# Mutating a nanobody against an FeS-binding protein

The target is an FeS-binding protein from Cytophagales, or possibly one domain of it: MENKNLRIRINLDRSFHADDLKLRYTLVDTIEDRGIGEVWEEGMGDGYLELNVELDYSEEKVQEINSILASLGLKESTELFLEELE

The starting binder is a 126-residue nanobody: QVQLVESGGGLVQAGGSLRLSCAASGRTFSILVMGWFRQAQGKEREFVATIFLRGGSTYYTNSVKGRFTISRDDATNTVYLQMNSLKPEDTAIYYCAAFVVIGLDPGGRRVYEIYWGQGTQVTVSS

In silico complex, binder last:
Amino acid sequence: MENKNLRIRINLDRSFHADDLKLRYTLVDTIEDRGIGEVWEEGMGDGYLELNVELDYSEEKVQEINSILASLGLKESTELFLEELE
Amino acid sequence: QVQLVESGGGLVQAGGSLRLSCAASGRTFSILVMGWFRQAQGKEREFVATIFLRGGSTYYTNSVKGRFTISRDDATNTVYLQMNSLKPEDTAIYYCAAFVVIGLDPGGRRVYEIYWGQGTQVTVSS
Repeated sequence: MENKNLRIRINLDRSFHADDLKLRYTLVDTIEDRGIGEVWEEGMGDGYLELNVELDYSEEKVQEINSILASLGLKESTELFLEELE
Repeated sequence: QVQLVESGGGLVQAGGSLRLSCAASGRTFSILVMGWFRQAQGKEREFVATIFLRGGSTYYTNSVKGRFTISRDDATNTVYLQMNSLKPEDTAIYYCAAFVVIGLDPGGRRVYEIYWGQGTQVTVSS
């Protein structure tokens, strides 16, 4: 069991719009409802939104994340970064 | 429902400062994020700054970092935008926005809505 951070960056190809928060919180809700991990930090910048998810890493959990992203139409616009905590 | 009232706009010289206020009323316990957006003449509304009410994290568009500060007074449900070192390109109508949980759908998921104030004009003269 390996506790890690999964940083999920959603690229928007434009300035952040307020409606983009609906998509972000839908993703947060889904990740936590499935018990995949705990979203502990929320981020944004020019042209992207970001989540940081603390999870007990497994390939299955990353596949679940990818499935969620695909169901939201986000898979092609999203980058995943697996990082050591701290 | 949530109502937002902005104040504090006006005319200011370049290099000057203004402080915008946005007072929220109604079902304010449902608000997740508050922020400021702006719209210059002939342009689309653009993000300026947000504050996440749980945890208090703040984010800014790059062009205002180091000059603008968003903050919140939880006791009054008011969000502020302190704008320092103002430039003519900051001239715009500034809108307060609140991102709000309005209920649950049949599957038990949160339903969200965005509420906007009427805007306050900021004009920065050169």

Residues are numbered sequentially along each chain, without an antibody numbering scheme. The site centers on a helical stretch of the target, where A18, L21 and Y25 offer packing surface among the charged D19, K22, R24 and D29. Nearby lie the target's loop residues F16 and D46 and its strand residue M44.

All structures and binding effects here come from a model, and none has been measured. Each mutant is built on and compared with the working design, the best so far.

## T50V and Y59H

In CDR2, T50 grazes target M44, while Y59 packs along target E42 to M44 and hydrogen-bonds to the E42 backbone. What do valine and histidine do here?

Computed binding goes up, and both mutations enter the working design. V50 packs on M44, and H59 hydrogen-bonds to the backbone of both E42 and M44. Either change could be responsible.

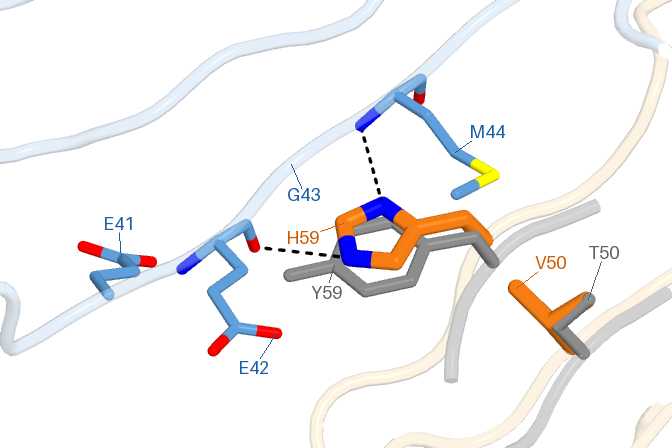
Y59H and T50V beside target E41 to M44, with old side chains in gray, new ones in orange and target residues in blue. Each close-up shows one of several predicted models, with close polar atoms joined by dashes; the text counts only contacts that most of the models share.

## L32I, F99S and Y112R

L32 in CDR1 rests on target Y25. In CDR3, F99 packs on target L21, K22 and Y25, and Y112 touches Y25 and hydrogen-bonds to target D29. What if all three change?

The mutant is less likely to bind, by the model, and has no reliable pose. Disturbing three partners of Y25 at once may be too much.

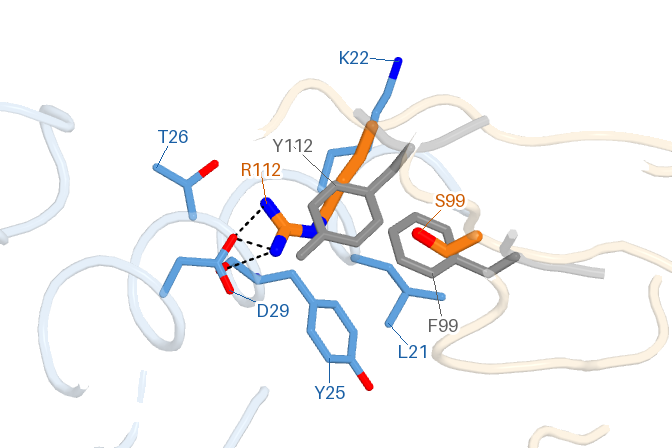
Y112R and F99S near target L21, K22, Y25, T26 and D29.

## F99Y and R110H

F99 lies against the target helix, and R110 in CDR3 forms a salt bridge with target D29. How do tyrosine and histidine compare?

Computed binding falls sharply, and the model cannot place the binder with confidence. The added hydroxyl may suit its nonpolar surroundings poorly, or the shorter, mostly neutral histidine may forfeit the salt bridge.

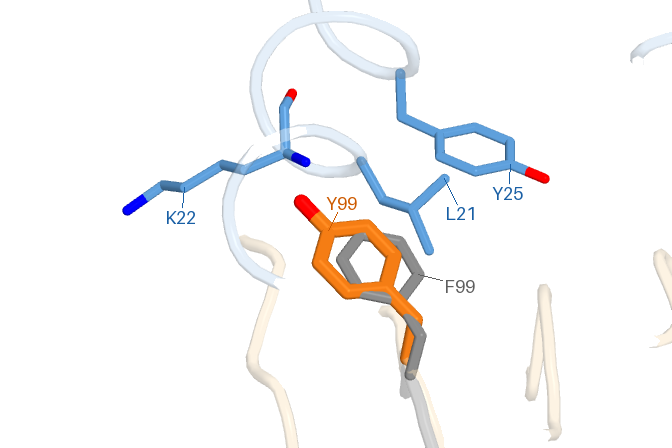
F99Y with target L21, K22 and Y25.

## F99L

Suppose only F99 changes, giving up its ring against target L21, K22 and Y25. What follows?

By the model, this mutant is more likely to bind, so L99 is kept. Leucine touches the same three residues, although binder I114 loses contact with target D19. A smaller, flexible hydrophobic side chain probably fits this space more easily.

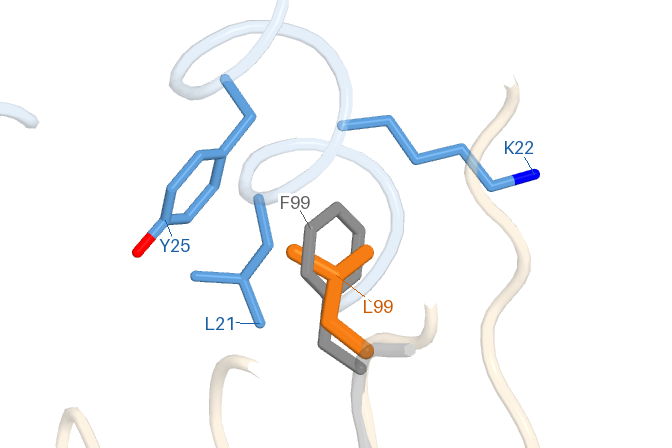
F99L against target L21, K22 and Y25.

## L99Y and E113W

L99 packs on target L21, K22 and Y25, while E113 in CDR3 only brushes K22. How do two aromatics fare?

Computed binding drops steeply, with no dependable pose. Crowding against the helix is plausible. Both mutants with Y99 have fared badly, though each carries a second mutation.

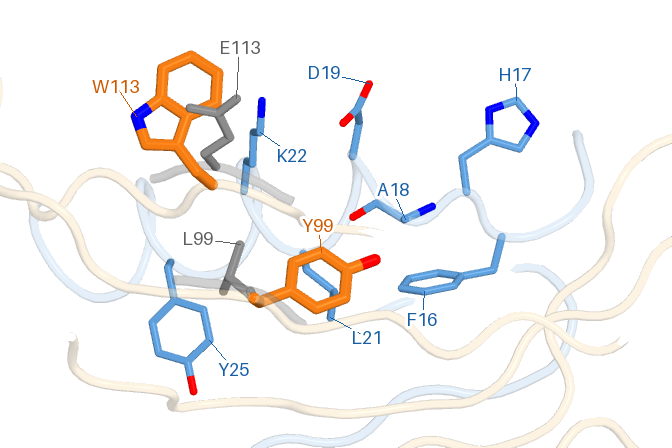
L99Y and E113W, laid onto the earlier design's pose, beside target F16 to D19, L21, K22 and Y25.

## L32I and L99A

L32 and L99 share target Y25, and L99 also reaches L21 and K22. What happens with isoleucine and alanine?

The model finds binding much less likely and settles on no clear pose. Alanine may leave a hollow against the helix, but L32I could also contribute.

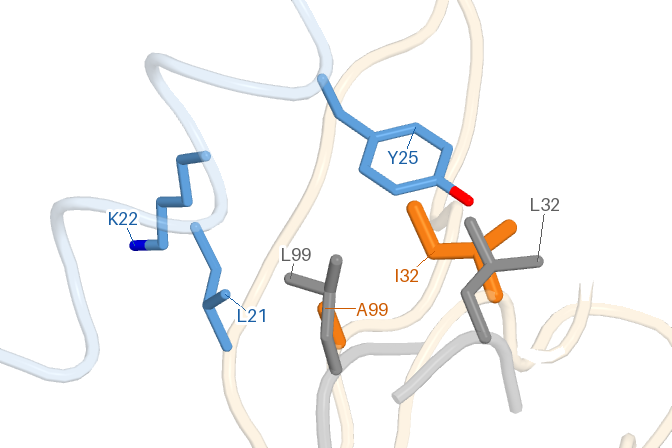
L99A and L32I near target L21, K22 and Y25.

## V33W and H59D

V33 in CDR1 packs on target L21 and Y25, and H59 hydrogen-bonds to the target backbone at E42 and M44. What do tryptophan and aspartate bring?

Computed binding goes down. W33 touches A18 and L21 but not Y25. D59 keeps only the M44 hydrogen bond, and binder V50 and F52 lose M44. An acid may be unwelcome so near target E42.

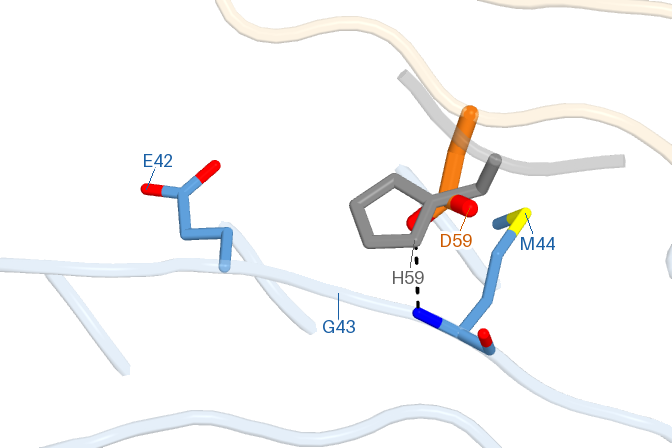
H59D beside target E42, G43 and M44.

## V33I, H59L and L99V

V33 and L99 both touch target L21 and Y25, while H59 holds the backbone around target M44. What about a new aliphatic side chain at each?

This mutant is less likely to bind, by the model. I33 keeps valine's contacts, but V99 reaches only L21, and leucine at 59 has no side-chain hydrogen bond to offer. Binder F47 and V50 also lose M44. The thinner contact at both patches probably matters.

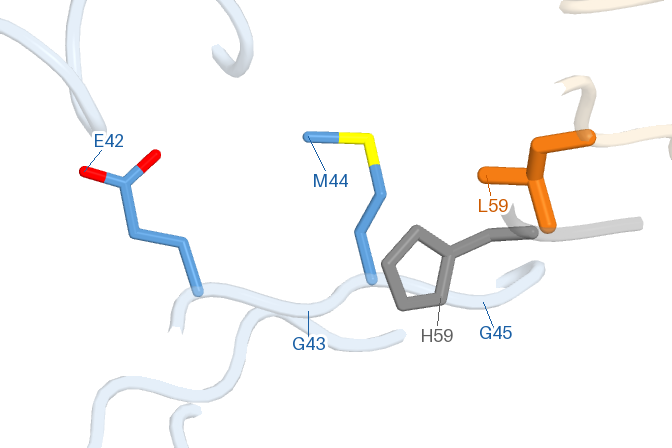
H59L alongside target E42 to G45.

## R109A, Y112E and I114V

In CDR3, R109 hydrogen-bonds to target T30, Y112 engages target Y25 and D29, and I114 packs on target A18 and K22. How does the loop respond?

Computed binding goes far down, and no trustworthy pose emerges. Glutamate could repel D29, while the other two mutations trim away contact surface.

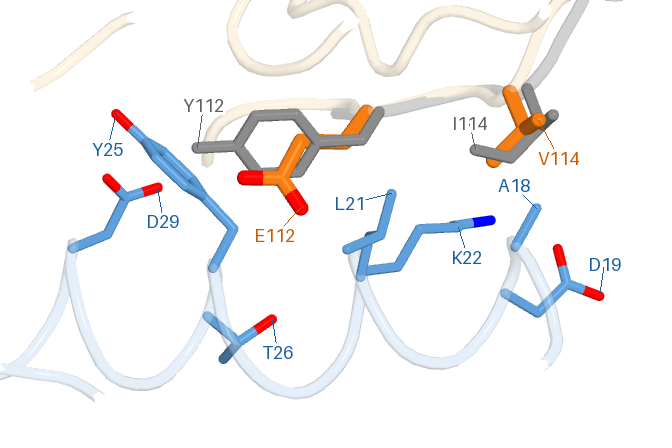
Y112E and I114V near target A18, D19, K22, Y25 and D29.

## F29S, V33W and V101L

F29 in CDR1 and V101 in CDR3 have no steady contact with the target, whereas V33 touches target L21 and Y25. What does this combination do?

Computed binding rises, and all three mutations are carried forward. S29 and L101 stay out of contact, while W33 spans A18, L21 and Y25. Binder V50 gains L21 and Y112 gains target K22 and T26, though H59 loses its bond to E42. Broader helix coverage may explain the gain, but V33W is never tested alone.

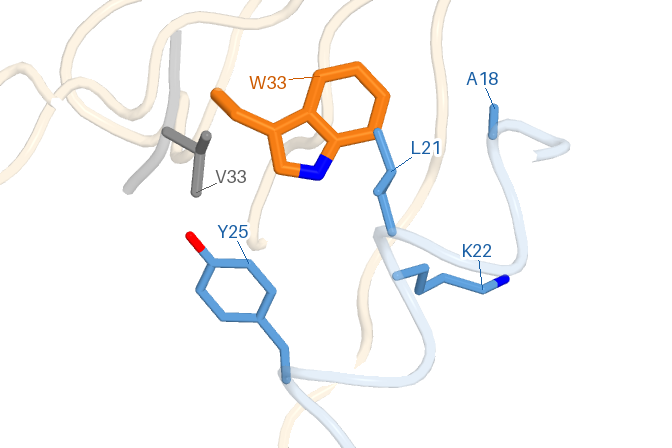
V33W against target A18, L21, K22 and Y25.

## L53V and R54E

Neither L53 nor R54, both in CDR2, steadily touches the target. What comes of changing them?

The mutant is more likely to bind, by the model, and becomes the working design. V53 and E54 make no steady contact either, so the contacts do not explain the result.

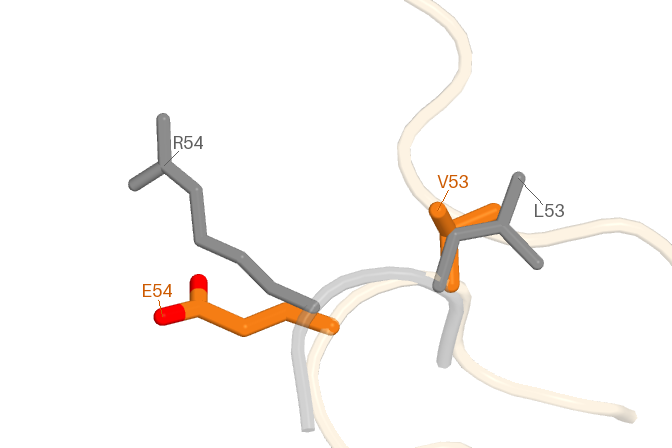
L53V and R54E, with no target residue close enough to draw.

## L32A and R109P

L32 packs on target Y25, and R109 now barely reaches target D33. What is the effect of alanine and proline?

Computed binding declines. A32 still touches Y25, P109 has no steady partner, and binder Y112 loses target T26. Alanine offers less surface, and proline may reshape CDR3.

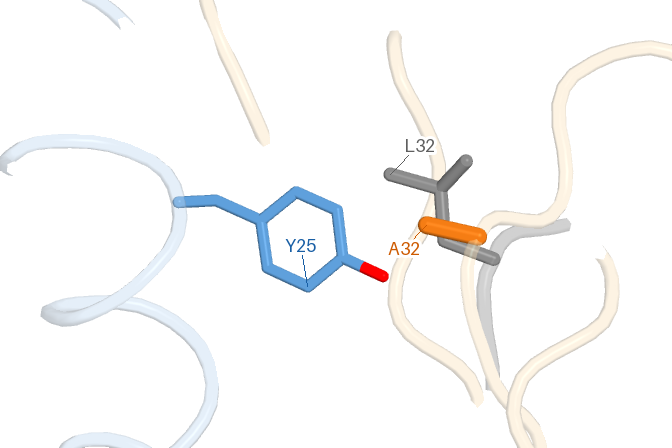
L32A next to target Y25.

## L32Y, R109E and Y112T

L32 touches target Y25 and R109 skims target D33. Y112 packs on target K22, Y25, T26 and D29, with a hydrogen bond to D29. How does this trio fare?

Binding is far less likely, by the model. Y32 retains Y25 and E109 makes no steady contact, while T112 has only a backbone hydrogen bond to K22. Losing tyrosine's broad contact is a likely contributor.

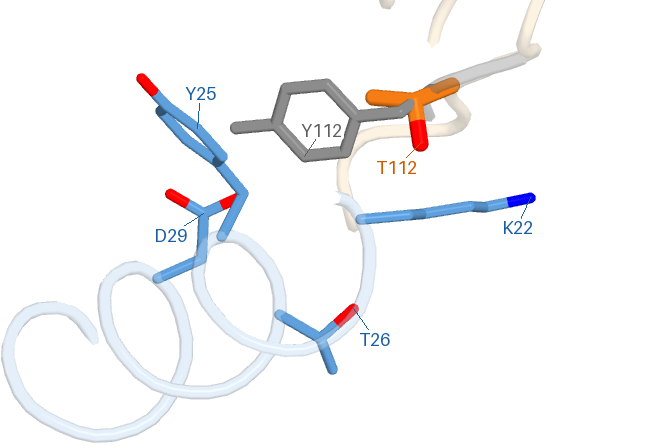
Y112T facing target K22, Y25, T26 and D29.

## Y112H

Y112 lies across the target helix from K22 to D29. What if its ring alone is swapped for another?

Computed binding plunges. H112 only skims K22, Y25 and D29. Histidine appears too short to pack firmly and hydrogen-bond to D29, so aromatic character alone seems insufficient.

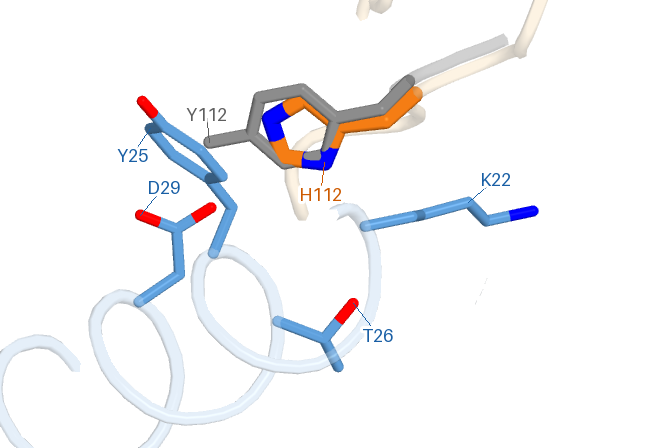
Y112H with target K22, Y25, T26 and D29.

## H59Y and L99F

H59 now packs on target M44, and L99 on target K22 and Y25. What happens when both return to their starting residues?

The model rates this mutant much less likely to bind. Y59 touches G43 and M44, and F99 keeps leucine's partners, but binder Y112 loses K22 and I114 loses target D19. The result fits the earlier preference for L99, though the contacts hardly account for its size.

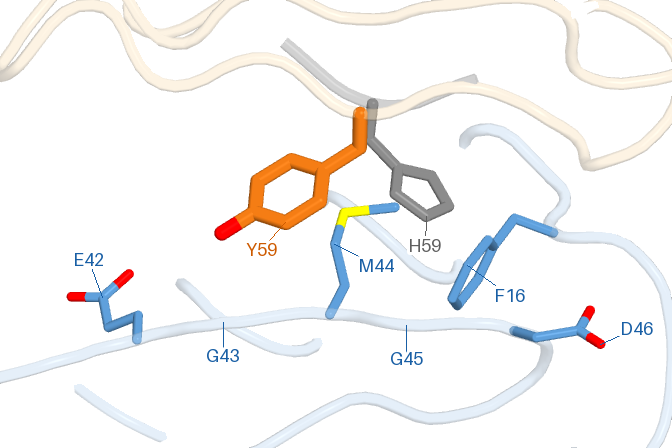
H59Y near target F16 and E42 to D46.

## Y112R

Y112 covers target K22, Y25 and T26 and hydrogen-bonds to D29. How does arginine do on its own?

Computed binding is about level, and the working design keeps tyrosine. R112 packs on Y25 and forms a salt bridge with D29, which may offset the lost packing. Reaching both residues seems to be what this position needs.

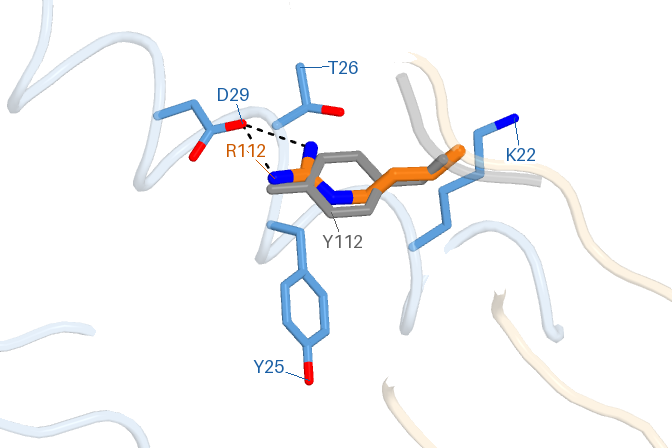
Y112R beside target K22, Y25, T26 and D29.

## I114Y

I114 sits against target A18, D19 and K22. What does a tyrosine do there?

Computed binding goes down a long way. Y114 keeps all three contacts and even adds a hydrogen bond to D19. The contacts do not explain the drop, though the larger ring may fit awkwardly.

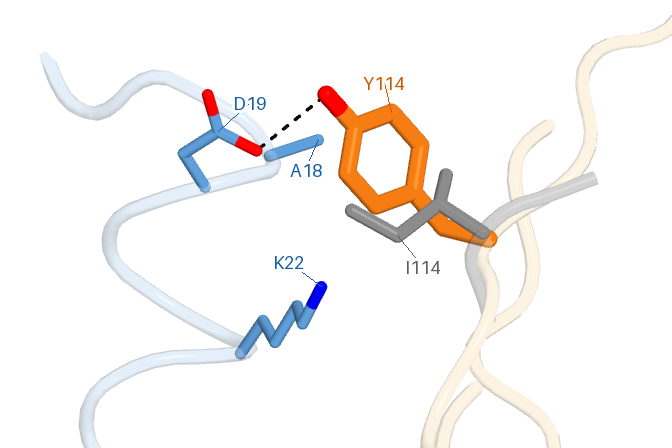
I114Y against target A18, D19 and K22.

## F52H

F52 in CDR2 packs on target R24, Y25 and M44. How does a more polar ring compare?

By the model, the mutant is less likely to bind. H52 hydrogen-bonds to R24 and Y25 but gives up the packing, suggesting that nonpolar contact is worth more here.

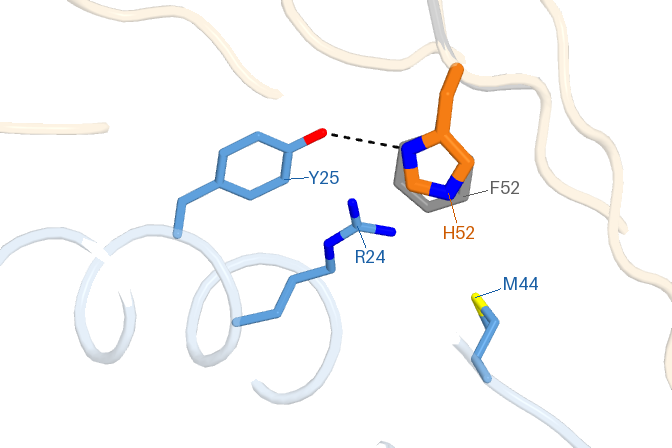
F52H among target R24, Y25 and M44.

## The final design

The best design carries F29S, V33W, T50V, L53V, R54E, Y59H, F99L and V101L. By the model, it is far more likely to bind than the start, and its interface is confidently predicted.

Its sequence is: QVQLVESGGGLVQAGGSLRLSCAASGRTSSILWMGWFRQAQGKEREFVAVIFVEGGSTHYTNSVKGRFTISRDDATNTVYLQMNSLKPEDTAIYYCAALVLIGLDPGGRRVYEIYWGQGTQVTVSS

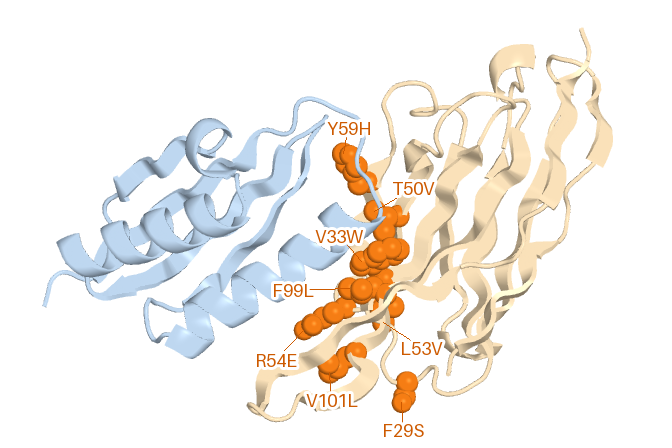
The final complex, with the target in pale blue, the binder in pale orange and side chains that differ from the start as orange spheres.

## What this target wants

The predictions favor hydrophobic coverage of the target helix. Binder L32, W33, F52, L99 and Y112 surround target Y25, while W33, F47 and V50 cover target L21. Single mutations favor leucine over phenylalanine at 99, phenylalanine over histidine at 52, and isoleucine over tyrosine at 114, beside target A18.

Near target D29, they favor a long hydrogen-bond donor at binder position 112, either tyrosine or arginine, and the best design also keeps the R110 salt bridge. Histidine at 59 suits the patch around target M44, though that evidence comes only from combined mutations.

The predictions argue against short or acidic residues at 112 and, less directly, against tiny side chains or tyrosine at 99. They also warn against choosing a residue just for an extra hydrogen bond, since at both 52 and 114 new bonds come with lower computed binding.